Designing a minibinder for an Erwinia Hcp protein

The binder covers a broad stretch of β-strands, rich in aromatic and other hydrophobic side chains, together with the loops at their margins. This surface belongs to an Hcp family type VI secretion system effector from Erwinia. All structures and binding outcomes here come from computation rather than measurement.

Target sequence: MTQDSFIKLNGIHGNSQDERHKGAIDMLWWRWGVHNSSKNGHCGRFTVNDLVFDHYTDTASPALLRYCASGKHLSEAVITLRKPGNPPLEYIRIVLQDIIITRVHTVCYNTMRAPREKVGLSFSQFRLDYRLHNSAGLAAGTASMGYDIKTRQMV

Starting binder, 90 residues: GDEAEAEAEDAKVEKEENENQVYMTPLPRLIGRFLLRMYQMLKESLPGADLSGLKRFAELYNEDFIEWFRERGDTENAEALEENLRQLRQ

Predicted starting complex, target first:
């Protein structure tokens, strides 16, 4: 079972042809993490790593590079994860605020269908939303959290 | 011709899948672990904060993908997520 993943960055237009996510970027792979930084002298210091995603280059690629080079902030990015089905179920939304594109790393091999890019995002705030569905596929509630990295507070 | 193009596309797909494996474990296992770590670290850093939303999110994610891995016969990754649930509930 293959899960669909999309990211829509405000001000950047990608190639997704999905009916619900037209103009987003189709993510092939993404990763995100947290860690304790002992280098700051306290073992309980919570650090949020950049979110990194991978996509085939598309119409978003020049803008991603321009934002990375300039360091200009984007206001918001929305990541949507979708389970396959009839209808497909969008069950996770991740919202990032105040984004800097920290990395654009393009890889192209002669055997690839198209060049791929790894894109790193830093952000000052994030929100996670999980949408529950019952056995009939109907919405059955949500579980949510938000965190402001700058103030180190739940939001 | 067409046969050679089909073989090249198949090799490219296999390489992309292998690159994902080289980056680490399957994505759902990484995210399941990540959510547990986030909960544990925030619980330590913000002892008075209401983390019930994050705890619930983490539980649902891990439960969902335990089922997903078990449907595929992937016992090792399912057990890793079950351990995450035990730690979330401590």
């Amino acid at each position: 079972m293959t899960q669909d993943s999309f990211i829509k960055l405000n001000g950047i237009h990608g190639n997704s042809q999905d009916e619900r996510h037209k103009g987003a970027i189709d993510m092939l792979w993404w990763r995100w993490g947290v860690h304790n930084s002992s280098k700051n002298g306290h073992c309980g210091r919570f650090t949020v790593n950049d979110l990194v995603f991978d996509h085939y280059t598309d119409t978003a690629s020049p803008a991603l590079l321009r934002y990375c080079a300039s360091g200009k902030h984007l206001s918001e990015a929305v990541i949507t994860l979708r389970k396959p089905g009839n209808p497909p179920l969008e069950y996770i939304r991740i919202v990032l605020q105040d984004i800097i594109i920290t990395r654009v790393h393009t890889v192209c091999y002669n055997t690839m269908r198209a060049p791929r890019e790894k894109v790193g995002l830093s952000f000052s705030q994030f929100r996670l939303d999980y949408r529950l569905h019952n056995s009939a596929g109907l919405a059955a509630g949500t579980a949510s959290m938000g965190y402001d990295i700058k103030t180190r507070q739940m939001v | 011709g067409d046969e050679a193009e089909a073989e090249a596309e198949d090799a490219k797909v296999e390489k992309e899948e292998n690159e994902n494996q080289v980056y680490m474990t399957p994505l759902p296992r990484l995210i399941g672990r990540f959510l547990l770590r986030m909960y544990q670290m925030l619980k330590e850093s913000l002892p008075g904060a209401d983390l019930s939303g994050l705890k619930r999110f983490a539980e649902l994610y891990n439960e969902d993908f335990i089922e997903w891995f078990r449907e595929r016969g992937d016992t090792e990754n399912a057990e890793a997520l079950e351990e995450n649930l035990r730690q979330l509930r401590q």

Each variant makes one substitution in the template, the best design so far, and is compared with it.

Variant 1. Assume L46M is introduced in the loop after the binder's second helix. Is binding predicted to drop? Result: Yes, it is predicted to drop. Leu46 rests against the target's Tyr147 and Met154, whereas methionine meets Gln153 instead and the binder shifts. The branched leucine probably fits this hydrophobic patch better than a longer, more flexible chain. The template is unchanged.

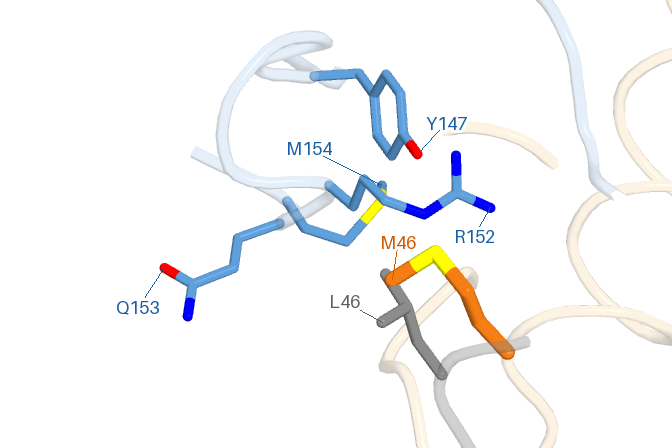
L46M near target Tyr147, Arg152, Gln153 and Met154, with the old side chain gray, the new one orange and the target's residues blue. Only one of the repeated predictions is pictured each time, with dashes for its possible hydrogen bonds; a bond that most other predictions lack is treated as absent in the text.

Variant 2. Does D50E, further along that loop, make a better or a worse binder? Result: A worse one, by prediction. Either acid only grazes the target's Met154, so the local contacts explain little. The binder moves, bringing its Glu44 against target Cys43 and parting its Leu46 from Met154. The shorter aspartate may support the loop's shape better, and it stays.

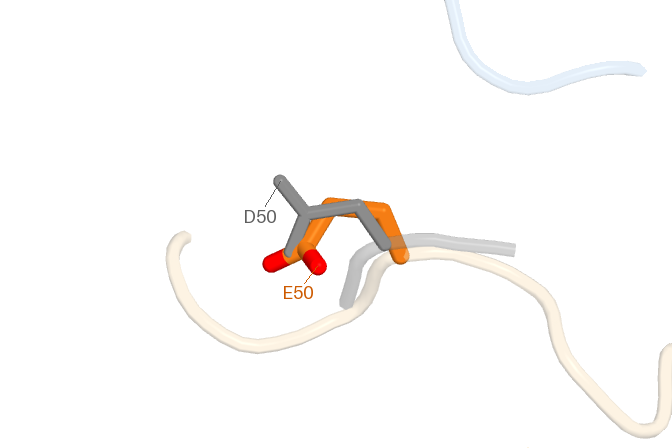
D50E, with no target residue close enough to be drawn.

Variant 3. Does P26G, in the loop following the binder's strand, damage the interface? Result: No, predicted binding improves greatly. Proline has no lasting contact with the target, while the glycine backbone hydrogen-bonds to target Gln3. The binder resettles so that its first helix engages: Asp2 hydrogen-bonds to target Tyr56, and Asp2 and Glu5 form salt bridges with target Arg116. Some packing against target Val34, Leu132 and Met154 is given up. Replacing a rigid ring with glycine probably frees the backbone to adopt this arrangement. This variant becomes the template.

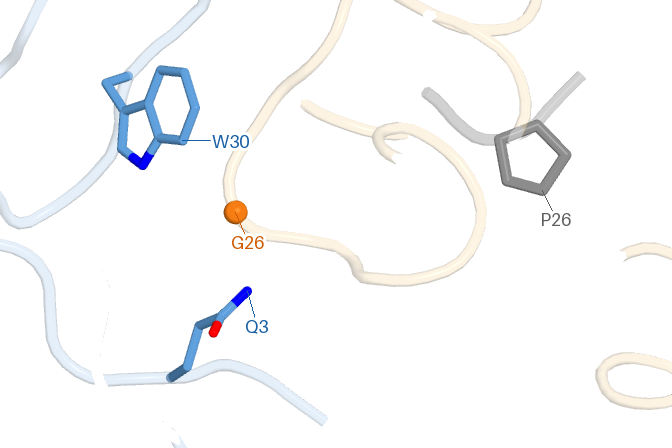
P26G near target Gln3 and Trp30, with the old binder laid onto the new pose.

Variant 4. Suppose the binder's strand receives Q21T. Does predicted binding fall? Result: No, it stays about level. Glutamine lies against the target's His35, and threonine hydrogen-bonds to it instead. Elsewhere, binder Ser45 loses its hydrogen bond to target Arg152. His35 seems to accept either kind of contact, and the template keeps Gln21.

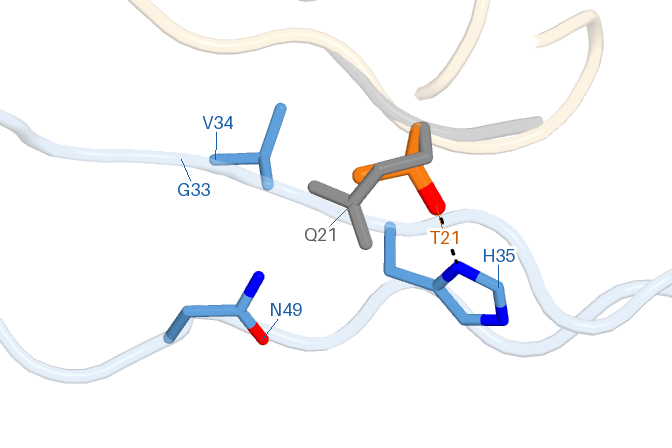
Q21T beside target Gly33, Val34, His35 and Asn49.

Variant 5. Is the binder better or worse with M38H in its second helix? Result: It is predicted to be far worse. Met38 nestles among the target's Val34, Phe46 and Phe126. With histidine, the binder cannot be placed reliably, so its new contacts are unknown. A stiff, polar ring is probably a poor substitute for a pliable, nonpolar chain in this hydrophobic site. Met38 stays.

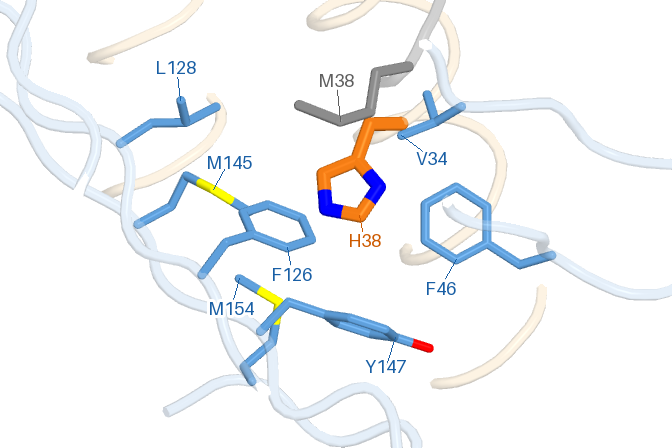
M38H among target residues including Val34, Phe46 and Phe126.

Variant 6. Would P28A, at the start of the second helix, harm the interface? Result: Yes, predicted binding suffers badly. Proline only brushes the target's Met1 and Gln3, and alanine makes no persistent contact. The binder shifts, and although its Leu60 regains target Leu132, its Asp2 and Glu5 lose their links to target Tyr56 and Arg116. This proline probably matters for its shape, fixing the start of the helix and orienting the chain before it. It is retained.

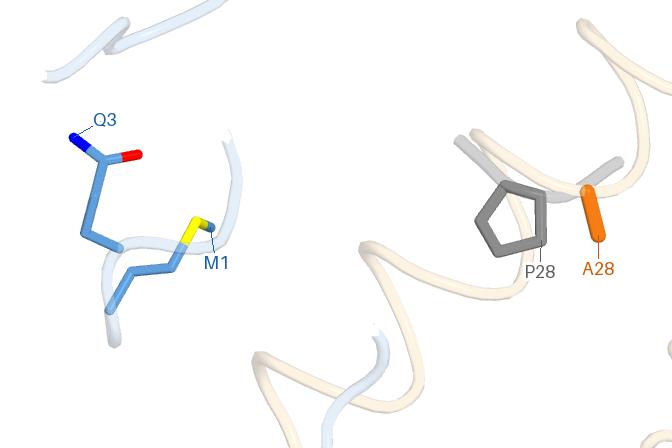
P28A near target Met1 and Gln3.

Variant 7. Assume D64Y is made in the third helix. Is binding expected to weaken? Result: Yes, it is expected to weaken sharply. Asp64 forms a salt bridge with the target's Lys83, hydrogen-bonds to Tyr130, and lies against Tyr130 and Leu132. Tyrosine merely leans on Lys83. Binder Phe65 also loses Lys83, and packing loosens at target Trp32 and Val34. A bulky, neutral ring apparently cannot replace a small acid that satisfies both a positive charge and a hydroxyl. Asp64 stays.

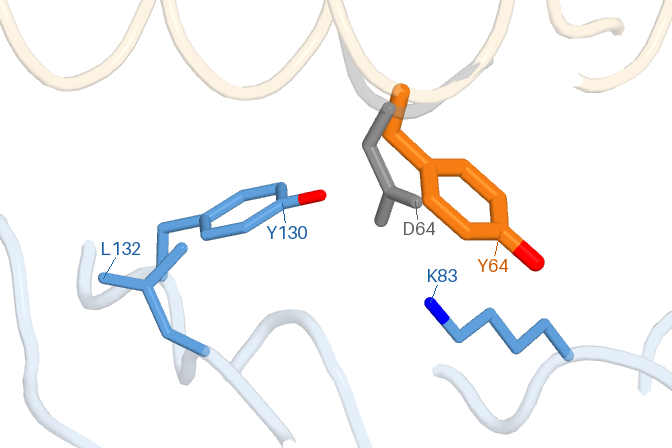
D64Y beside target Lys83, Tyr130 and Leu132.

Variant 8. Does S45T, at the end of the second helix, give a better or a worse binder? Result: Neither; predicted binding is comparable. Serine hydrogen-bonds to the target's Arg152 and to the backbone of Gly44 and Phe46. Threonine, with its extra methyl group, instead packs against target Arg45 and Phe46, and binder Met41 regains target Val34. The added packing may offset the lost hydrogen bonds. The template keeps serine.

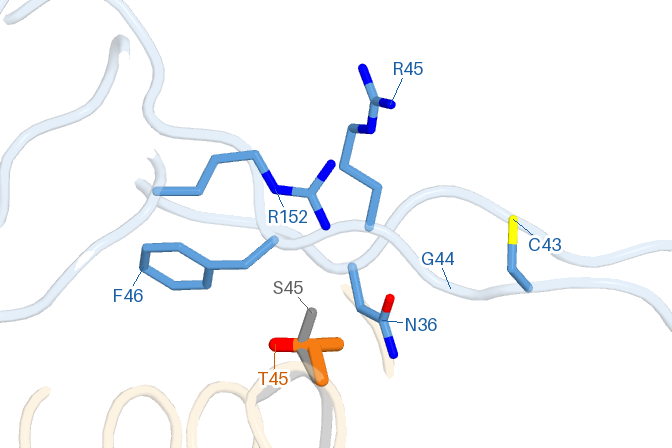
S45T near target Gly44, Arg45, Phe46 and Arg152.

Variant 9. Does V22A, in the binder's strand, hurt the interface? Result: Yes, binding likely suffers in the model. Both residues make the same backbone hydrogen bond with the target's Val34. Elsewhere the changes are mixed: binder Met41 and Leu60 gain packing, Ser45 loses target Arg152, and Asp64 loses target Leu132. These do not clearly explain the decline. Valine favors β-strands more than alanine does, so it may steady the pairing. Val22 remains.

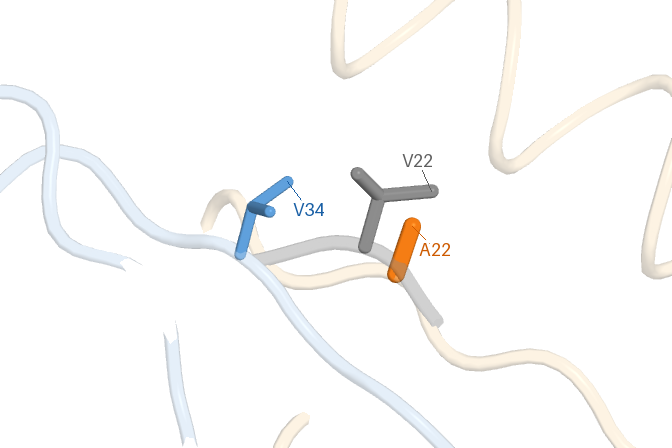
V22A opposite target Val34.

Variant 10. Suppose F65W is introduced in the third helix. Is binding predicted to decline? Result: No, it is predicted to stay about the same. Phenylalanine contacts the target's Lys83 and Tyr91. Tryptophan trades Lys83 for Pro84 and adds a hydrogen bond to Tyr91. Binder Tyr23 and Leu60 also gain hydrogen bonds, but Asp64 loses its packing on target Tyr130 and Leu132. The site seems to have room for either aromatic ring, and Phe65 is kept.

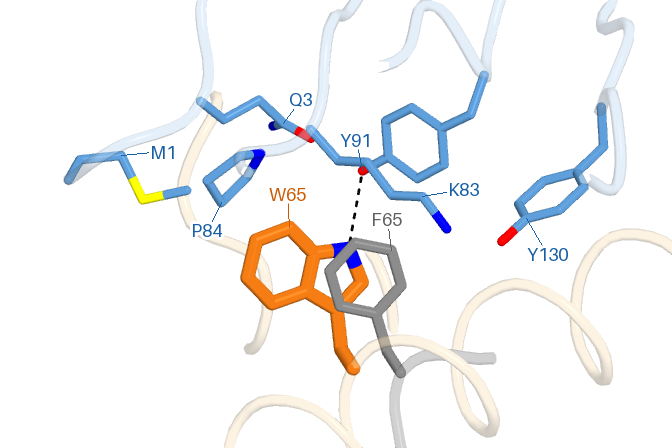
F65W near target Lys83, Pro84, Tyr91 and Tyr130.

Variant 11. Is the binder improved or worsened by R72V, late in the third helix? Result: Neither, according to the prediction. The long arginine reaches the target's Met1, while the short valine has no consistent partner. This peripheral contact with the end of the target chain probably contributes little. The template is unchanged.

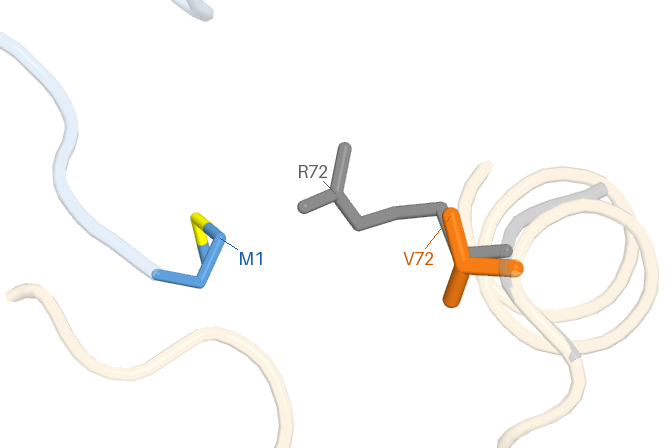
R72V near target Met1.

Variant 12. Would D2L, in the first helix, damage the interface? Result: No, predicted binding holds. Asp2 touches and hydrogen-bonds to the target's Tyr56 and pairs with Arg116. Leucine keeps only the packing on Tyr56. The aspartate's polar bonds appear dispensable, perhaps because binder Glu5 still pairs with Arg116. With nothing gained, Asp2 stays.

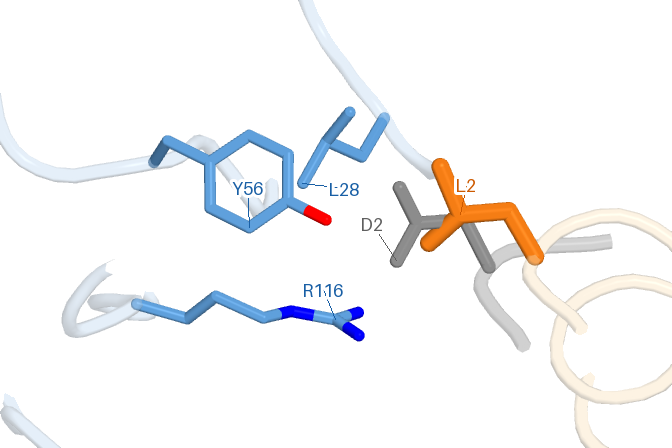
D2L beside target Leu28, Tyr56 and Arg116.

Variant 13. Assume D2N is made at the same position. Does predicted binding drop? Result: No, it remains roughly level. The neutral amide gives up the aspartate's salt bridge and its contacts with target Tyr56, and only skims target Arg116. Taken with D2L, this suggests that neither the charge nor the Tyr56 contact is essential here. The template again keeps Asp2.

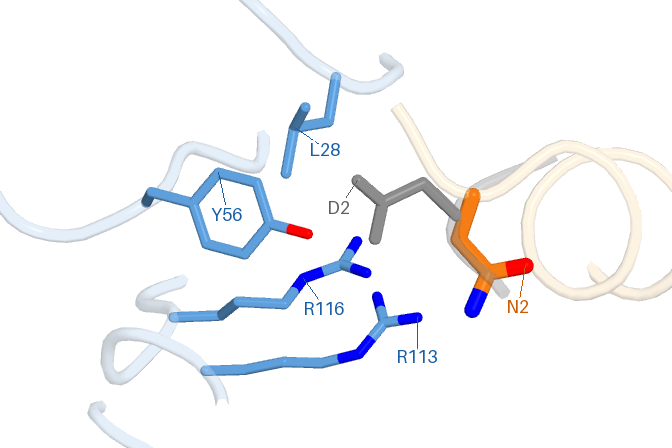
D2N near target Leu28, Tyr56, Arg113 and Arg116.

Variant 14. Does L27N, in the loop beside Gly26, make a better or a worse binder? Result: A better one, by prediction. Leu27 packs against the target's Trp29 and Trp30 in the starting design, but in the template it only glances off Met1. Asparagine has no stable target contact, and binder Met38 and Asp64 lose packing on target Phe126 and Tyr130, respectively. The contacts therefore do not explain the gain. Asparagine is polar and common in turns, so it may suit this loop better than a largely unengaged leucine. This variant becomes the template.

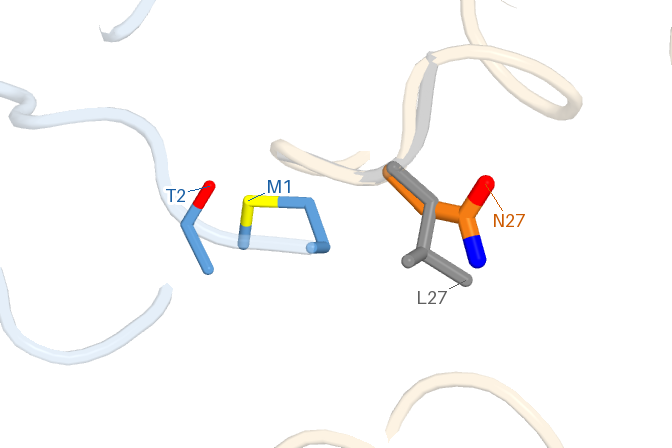
L27N near target Met1 and Thr2.

Variant 15. Does Q21Y, in the binder's strand, harm the interface? Result: No, binding likely holds in the model. Tyrosine rests on the target's His35 just as glutamine does, and the larger ring finds no further partner. As with Q21T, the position seems tolerant, perhaps because the strand relies mainly on backbone pairing. Gln21 stays.

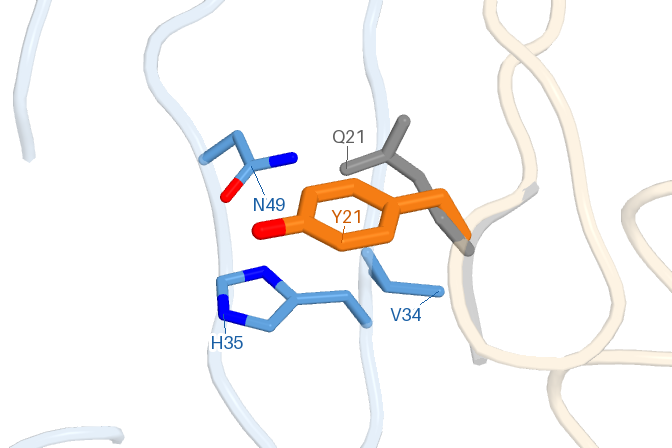
Q21Y beside target Val34, His35 and Asn49.

The best design overall is variant 14, which carries P26G and L27N. It is predicted to bind far better than the starting design, and its interface is modelled with confidence.

Final sequence: GDEAEAEAEDAKVEKEENENQVYMTGNPRLIGRFLLRMYQMLKESLPGADLSGLKRFAELYNEDFIEWFRERGDTENAEALEENLRQLRQ

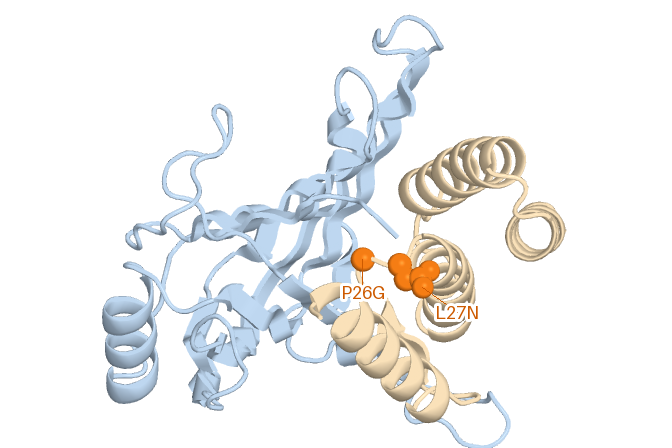
The final complex, with the target pale blue, the binder pale orange and the side chains that differ from the start shown as orange spheres.

What does this target want from a binder? The predictions favor a strand that pairs with its backbone, flanked by helices that cover its hydrophobic face. Binder Val22 and Met24 pair with target Val34 and Trp32, and valine is preferred to alanine at position 22. Met38 supplies a flexible, nonpolar side chain against target Val34 and Phe46, while Asp64 offers a small acid to target Lys83 and Tyr130. Binder Phe34, Met41, Leu42, Phe57 and Tyr61 add broad hydrophobic coverage, and the first helix presents acids to target arginines, though among these only Asp2 is tested by substitution.

Just after the strand, the predictions favor flexible Gly26, polar Asn27 and rigid Pro28, which probably matter more for backbone shape than for side-chain contact. Binder positions 2, 21, 45, 65 and 72 accept the replacements tried without clear benefit. The substitutions to avoid most are histidine at 38, tyrosine at 64 and alanine at 28. Alanine at 22 also lowers predicted binding, as do methionine at 46 and glutamate at 50 in the starting design.